User: What is the target, and where does the binder sit?

Reply: It is a bacterial Hpt domain-containing protein. The binder, a nanobody, sits against a mostly helical surface that mixes hydrophobic and polar side chains. All structures and outcomes here are computed predictions, so experiments might disagree.

User: The target sequence is: MDELHWNREFALDQSGNDEEMLKELLELFHSSSGSDLERIKAAVAASDPEGLMQAAHSMKGAAASLGIEGVRSLAEELEKTGRQGGIAATADVARLDALLALAVSLDLR

The starting nanobody is: QVQLVESGGGLVQAGGSLRLSCAASGSISGAFFMGWYRQAPGKQRELVAAIFSDRRTVYADSVKGRFTLSRDNAKNTVYLQMNSLKPEDTAVYYCNVLGGEFYWGQGTQVTVSS

Folding the sequences together gives this model.
């Protein structure tokens, strides 16, 4: 099941049609999104809606840049939740974590 | 709605240097990937170099060791220092956010004569 909805054609175009550049960008996405996920978890534990909004916004931008729609869409939902003064549900954070784990394999394809 | 303005292009002899500037107007708080692209006549646009929010950079293999990105936070500006220029670097250079909502402008022309 393709929960990531990865638009590889878009990502390759963003890389300048260079497979090695695409691989490098995906590696940086993995590192960046891992950091943002830690920030999201910390914001939830601290009941910090502004921190949630900012970390989710960061993840949304990185995912959008590489056409990783499943991550972008969920990050957008978490950003909205934080902007409204709320905190993400444990299930949503777990879902995001699972999507990012699936995304690790994108640079092996 | 952030506007990006490229400048610094020109005509230069092979082996020379140019410094391109990309100045942003308005907020770029959501921009995590900023980069330089180039497009030569009859070719696809390629990503030349990009800088991330944590300041890590990537470069196309064809420019590694010759081009350097840098950022001036006070001026909200990203620079591309281009050294040891070759005729193959001739192109229109564009600044953009990777996957962002910025519109492509007219770019800045770099012409390297042999």
């Amino acid at each position: 099941m393709d929960e990531l909805h990865w638009n590889r054609e878009f990502a390759l175009d963003q890389s300048g049609n260079d497979e090695e550049m695409l691989k490098e960008l995906l590696e940086l996405f993995h590192s960046s999104s891992g950091s943002d996920l830690e920030r999201i978890k910390a914001a939830v534990a601290a009941s910090d809606p502004e921190g949630l909004m900012q970390a989710a916004h960061s993840m949304k931008g990185a995912a959008a840049s590489l056409g990783i729609e499943g991550v972008r869409s969920l990050a957008e939902e978490l950003e909205k939740t934080g902007r409204q003064g709320g905190i993400a549900a444990t299930a949503d954070v777990a879902r995001l974590d699972a999507l990012l784990a699936l995304a690790v394999s994108l640079d092996l394809r | 709605q952030v506007q990006l303005v490229e400048s610094g292009g020109g005509l230069v002899q092979a082996g020379g240097s140019l410094r391109l500037s990309c100045a942003a107007s308005g907020s770029i708080s959501g921009a995590f990937f900023m980069g330089w692209y180039r497009q030569a006549p009859g070719k696809q646009r390629e990503l030349v170099a990009a800088i991330f929010s944590d300041r890590r950079t990537v470069y196309a293999d064809s420019v590694k060791g010759r081009f350097t990105l840098s950022r001036d936070n006070a001026k909200n500006t990203v620079y591309l220092q281009m050294n040891s220029l070759k005729p193959e670097d001739t192109a229109v250079y564009y600044c953009n956010v990777l996957g962002g909502e910025f519109y492509w402008g007219q770019g800045t022309q770099v012409t390297v004569s042999s």

How do they meet?

Reply: Numbering runs sequentially along each chain, not by an antibody scheme. Binder L47, F52, R56 and V58 cover a patch around target M21, L25 and L28. Binder Y37 hydrogen-bonds to the backbone of target Q14, and binder K64 forms a salt bridge with target E24.

User: In the binder's CDR2, F52 rests against target L25 and L28, while S53 has no lasting contact. Does F52L with S53N strengthen binding?

Reply: Yes, predicted binding strengthens greatly, making this variant the incumbent, the best design so far. L52 keeps target L28, while binder F32 gains target G61 and binder F33 gains target L28. The smaller leucine may let CDR1 settle closer, though neither mutation is tested alone.

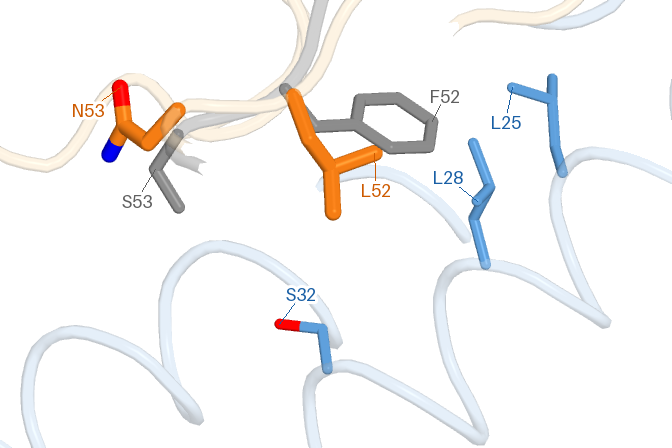
F52L and S53N beside target L25, L28 and S32, with old side chains gray, new ones orange and target residues blue. Throughout, dashed lines are the polar contacts of just the one model drawn; the text follows the consensus of the predictions, so the two can differ.

User: CDR1's F32 lies against target G61 and A62, and CDR3's L98 grazes target Q14 and S65. With F32L and L98G, is binding tightened or loosened?

Reply: Loosened sharply, by the look of the prediction. No reliable pose emerges. Both mutations remove hydrophobic bulk, which may leave the interface underfilled.

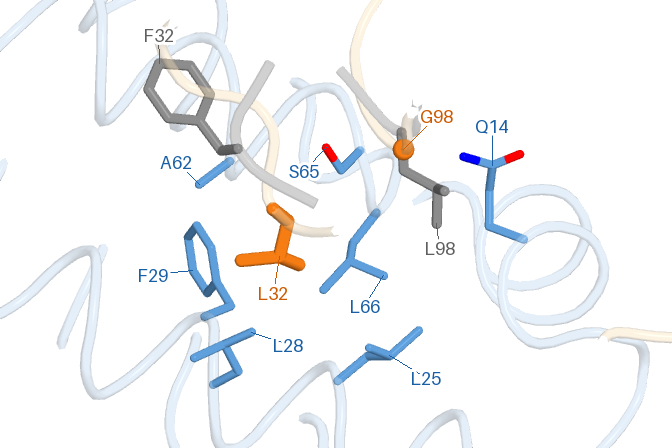
F32L and L98G near target Q14, F29, A62 and S65.

User: Like L98, binder G99 brushes target S65. Would L98F with G99E hold the target more firmly?

Reply: No, the modelled hold is about as firm, so the incumbent stays. F98 meets target A64 and S65, while E99 finds no partner. The pose shifts, adding contacts for binder L52 but breaking binder R56's hydrogen bond to target S31, so gains and losses may cancel.

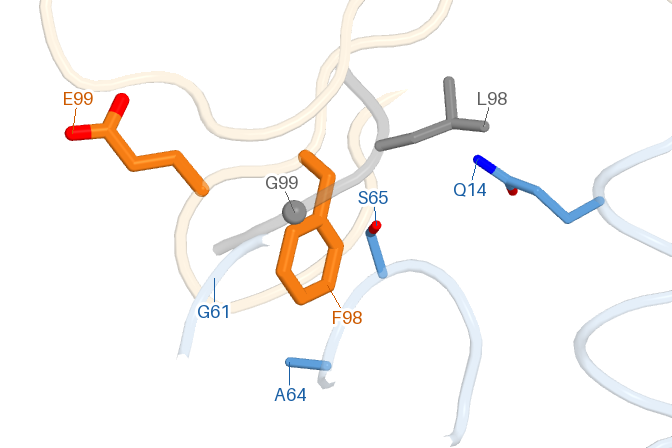
L98F and G99E beside target Q14, A64 and S65.

User: CDR1's F33 leans on target L25 and L28, and G99 skims target S65. If built, would a variant with F33L and G99E beat the incumbent?

Reply: Probably not; it is predicted to fall far short, with no dependable pose. G99E is tolerated alongside L98F, which casts suspicion on losing the F33 ring without isolating that mutation.

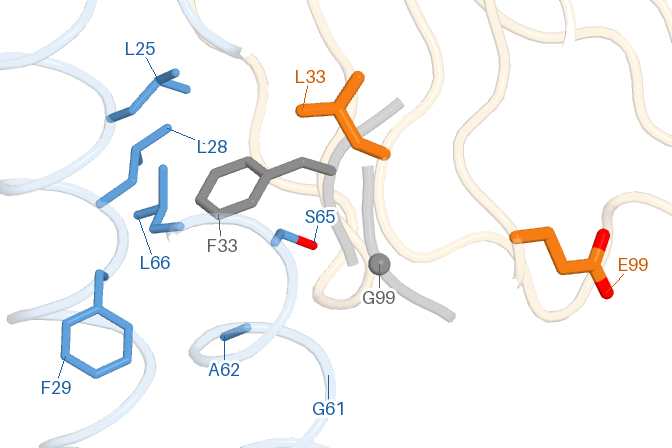
F33L and G99E near target L25, L28 and S65.

User: CDR2's Y59 lightly touches target M21 and E24, as L98 does target Q14 and S65. How would binding shift with Y59R and L98Y?

Reply: It is not expected to shift, and neither mutation is kept. R59 remains peripheral, while Y98 reaches target A64 and S65. Binder R45 gains a salt bridge to target D13, but binder F33 leaves target L25 and L28, perhaps offsetting the gains.

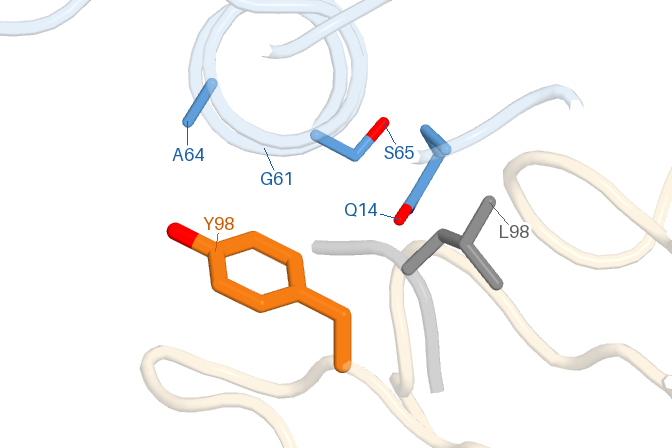
L98Y beside target Q14, A64 and S65.

User: Is L98F with G99N favourable, where both old residues graze target S65?

Reply: Neutral in the prediction, so the incumbent stands. F98 again meets target A64 and S65, and N99 has no stable partner. The pose moves and binder F33 loses target L25 and L28, suggesting another even trade.

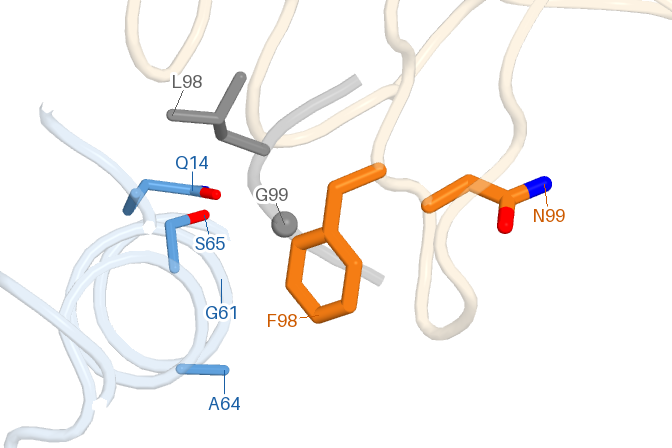
L98F and G99N beside target Q14, A64 and S65.

User: Does F33L with L98F strengthen binding? Binder F33 covers target L25 and L28, while L98 only skims target Q14 and S65.

Reply: No, predicted binding gets weaker. F98 finds target A64 and S65, but L33 retains only target L25. Since the earlier L98F variants break even, the smaller side chain at 33 is the likelier cause.

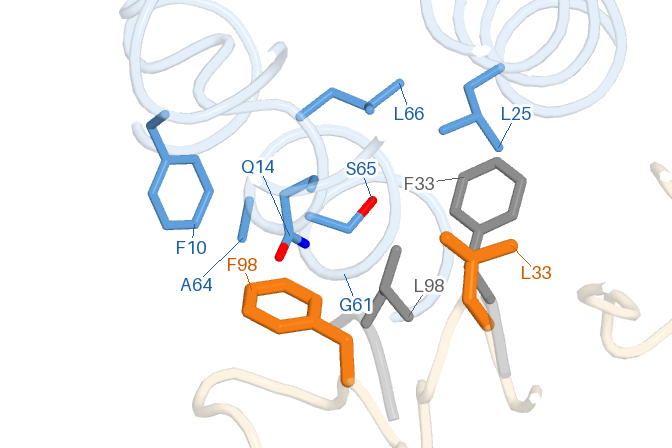
F33L and L98F near target F10, L25, A64 and S65.

User: Take binder F33 again, on those target leucines, and G99, beside target S65. Do F33D and G99F tighten or loosen binding?

Reply: They loosen it greatly in the model, which gives no trustworthy pose. Aspartate would put a charge against hydrophobic side chains, and phenylalanine may crowd CDR3.

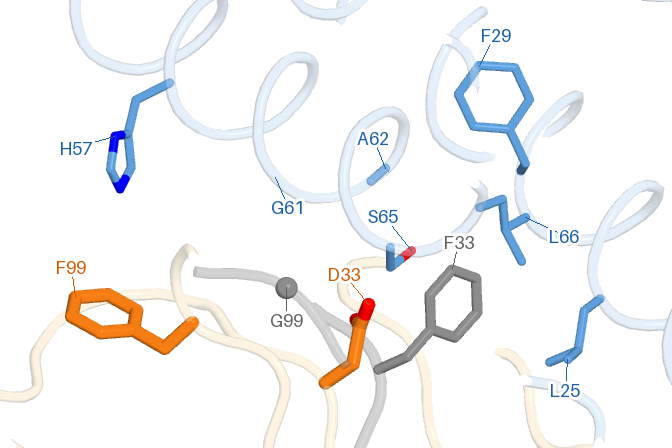
F33D and G99F laid onto the earlier design's pose, near target L25, F29 and S65.

User: With G99N alone, replacing the glycine that brushes target S65, would the binder hold on more firmly?

Reply: No, far less firmly, according to the prediction. N99 makes no lasting contact, the pose shifts, and binder F33 loses target L28. The same mutation breaks even alongside L98F, so that ring appears to compensate.

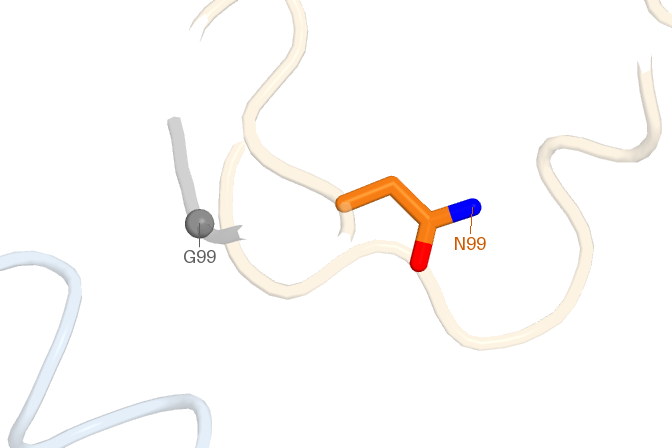
G99N, with the old binder laid onto the new pose.

User: In CDR2, R55 has no steady partner, while V58 sits against target M21, E24, L25 and L28. Would a variant with R55A and V58A beat the incumbent?

Reply: Most likely, yes; predicted binding improves, and both mutations carry forward. A58 only grazes those residues, A55 stays free, and binder R56 settles against target S31. The contacts do not readily explain the gain.

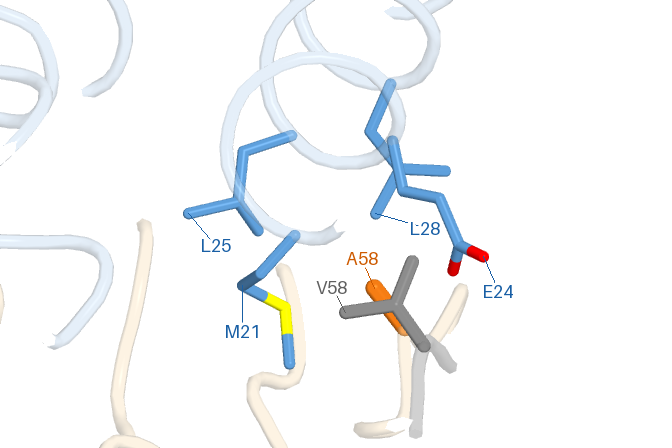
V58A beside target M21, E24, L25 and L28.

User: CDR2's A50 now just reaches target L25, and L52 skims target L28 and S32. How would binding shift with A50L and L52S?

Reply: It is expected to weaken greatly. L50 presses against target L25, but S52 loses contact, and CDR3 loses backbone hydrogen bonds to target Q14 and S65. Extra bulk at 50 may displace the binder, and serine seems poorly suited to target L28.

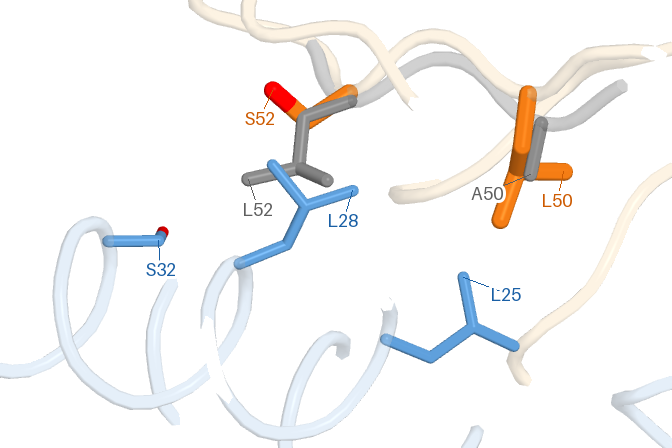
A50L and L52S beside target L25, L28 and S32.

User: In this incumbent, the backbone of G99 hydrogen-bonds to target Q14. Is G99M favourable?

Reply: No, it is predicted to be highly unfavourable, with no convincing pose. This arrangement of CDR3 may depend on glycine's small size or flexibility.

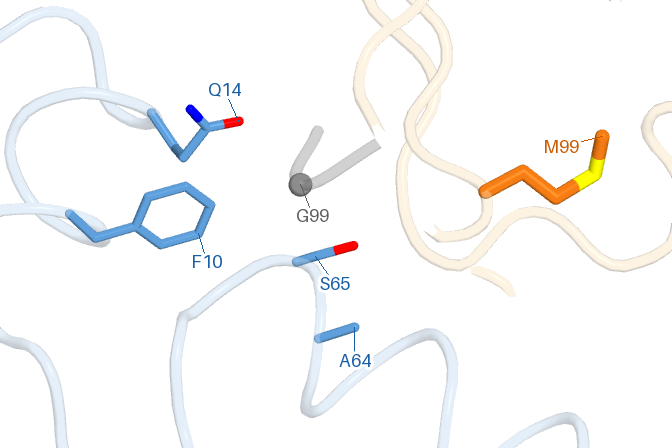
G99M laid onto the earlier design's pose, near target F10, Q14 and S65.

User: Binder N53 has no stable contact, and G99 has that bond to target Q14. Does N53Y with G99W strengthen binding?

Reply: No, computed binding gets much weaker, and the pose is uncertain. Tryptophan may disturb CDR3 as methionine seems to, though N53Y could contribute.

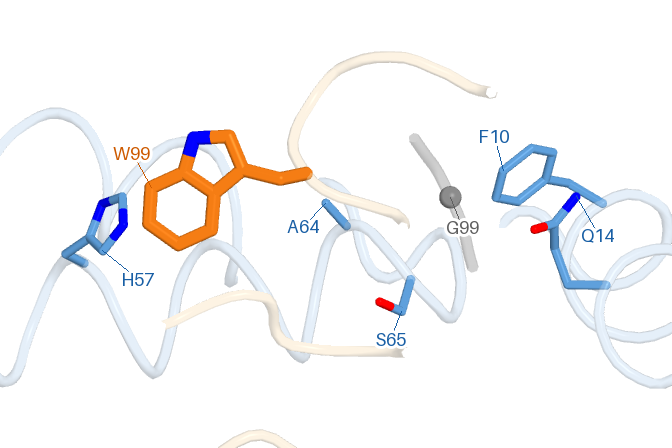
G99W laid onto the earlier design's pose, near target F10, Q14 and H57.

User: In CDR3, F102 lacks a steady partner, while G99 bonds to target Q14. With G99L and F102N, is binding tightened or loosened?

Reply: Tightened, going by the prediction, and this becomes the incumbent. L99 has no lasting contact, but N102 now hydrogen-bonds to target Q14. Binder F32 gains target L28, F29 and A62 as binder F33 gives up target L28 and S65. Asparagine may relieve glycine of its bonding role, though the mutations' effects cannot be separated.

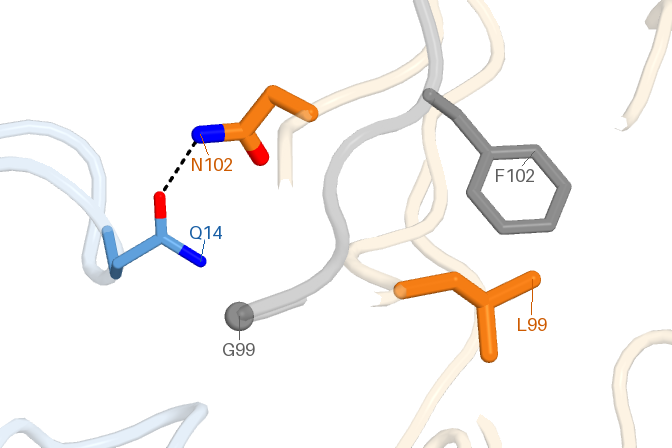
G99L and F102N near target Q14, with the old binder laid onto the new pose.

User: Binder L98 now rests against target F10 and S65. Would L98F give a firmer hold?

Reply: Yes, the modelled hold is firmer, and the mutation is kept. F98 retains those contacts and adds target A64. The broader ring probably covers this surface of small side chains more fully.

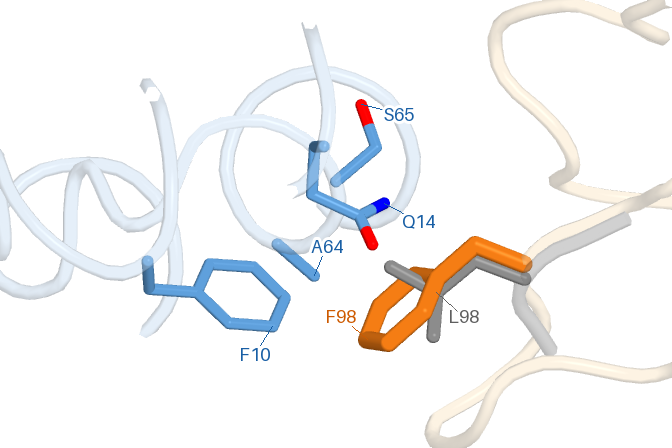
L98F beside target F10, Q14, A64 and S65.

User: Binder R56 lies along target L28 and hydrogen-bonds to target S31, while F98 covers target F10, A64 and S65. Would R56V with F98L beat the incumbent?

Reply: Probably not; its predicted binding falls far short. V56 keeps target L28 but loses the hydrogen bond, L98 keeps only target S65, and binder S29 loses its bonds to target H57. Undoing L98F likely explains part of the drop, and losing arginine may add to it.

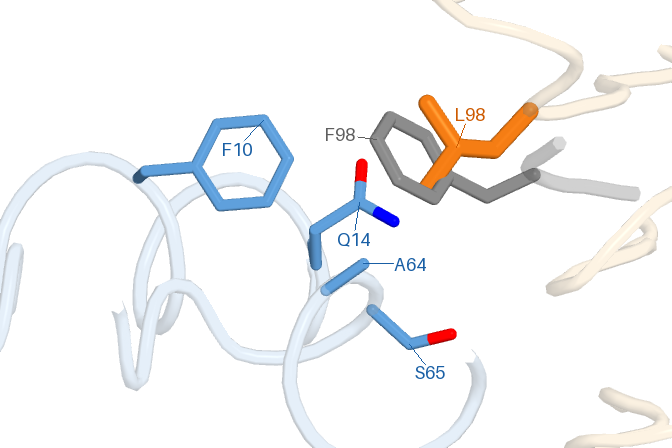
F98L beside target F10, Q14, A64 and S65.

User: Which design is best overall?

Reply: The one carrying F52L, S53N, R55A, V58A, L98F, G99L and F102N, with a confidently modelled interface and far better predicted binding than the start.

Its sequence is: QVQLVESGGGLVQAGGSLRLSCAASGSISGAFFMGWYRQAPGKQRELVAAILNDARTAYADSVKGRFTLSRDNAKNTVYLQMNSLKPEDTAVYYCNVFLGENYWGQGTQVTVSS

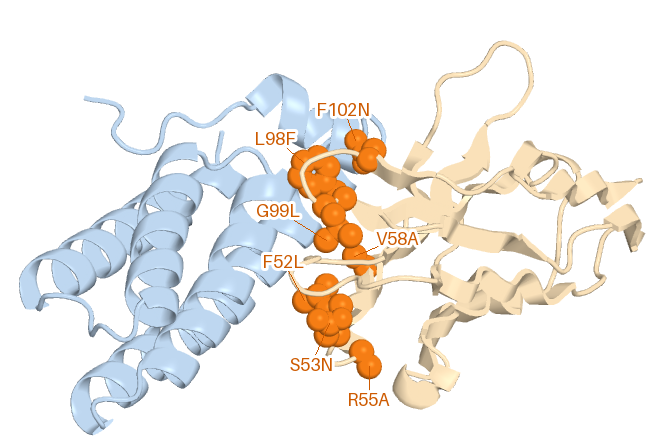
The final complex, with the target pale blue, the binder pale orange and side chains that differ from the start as orange spheres.

User: What does this target want from a binder?

Reply: The predictions favor an aromatic core: binder F32 against target L28, F29, A62, S65 and L66, binder F33 on target L25, and binder F98 across target F10, A64 and S65. Of the retained mutations, only L98F shows a benefit on its own. In CDR2, leucine at 52 covers target L28, and alanine suffices at 58.

Around that core, they favor polar partners. Binder S29 and G30 hydrogen-bond to target H57, binder Y37 and N102 to target Q14, and binder R56 to target S31. Binder R45 and K64 form salt bridges with target D13 and E24, respectively.

They disfavor variants that shrink the core rings, put a charge at 33, combine bulk at 50 with serine at 52, or lose arginine at 56, although that evidence comes from paired mutations. Position 99 depends on its neighbours: replacing glycine alone sharply weakens predicted binding, and replacements hold up only alongside L98F or F102N.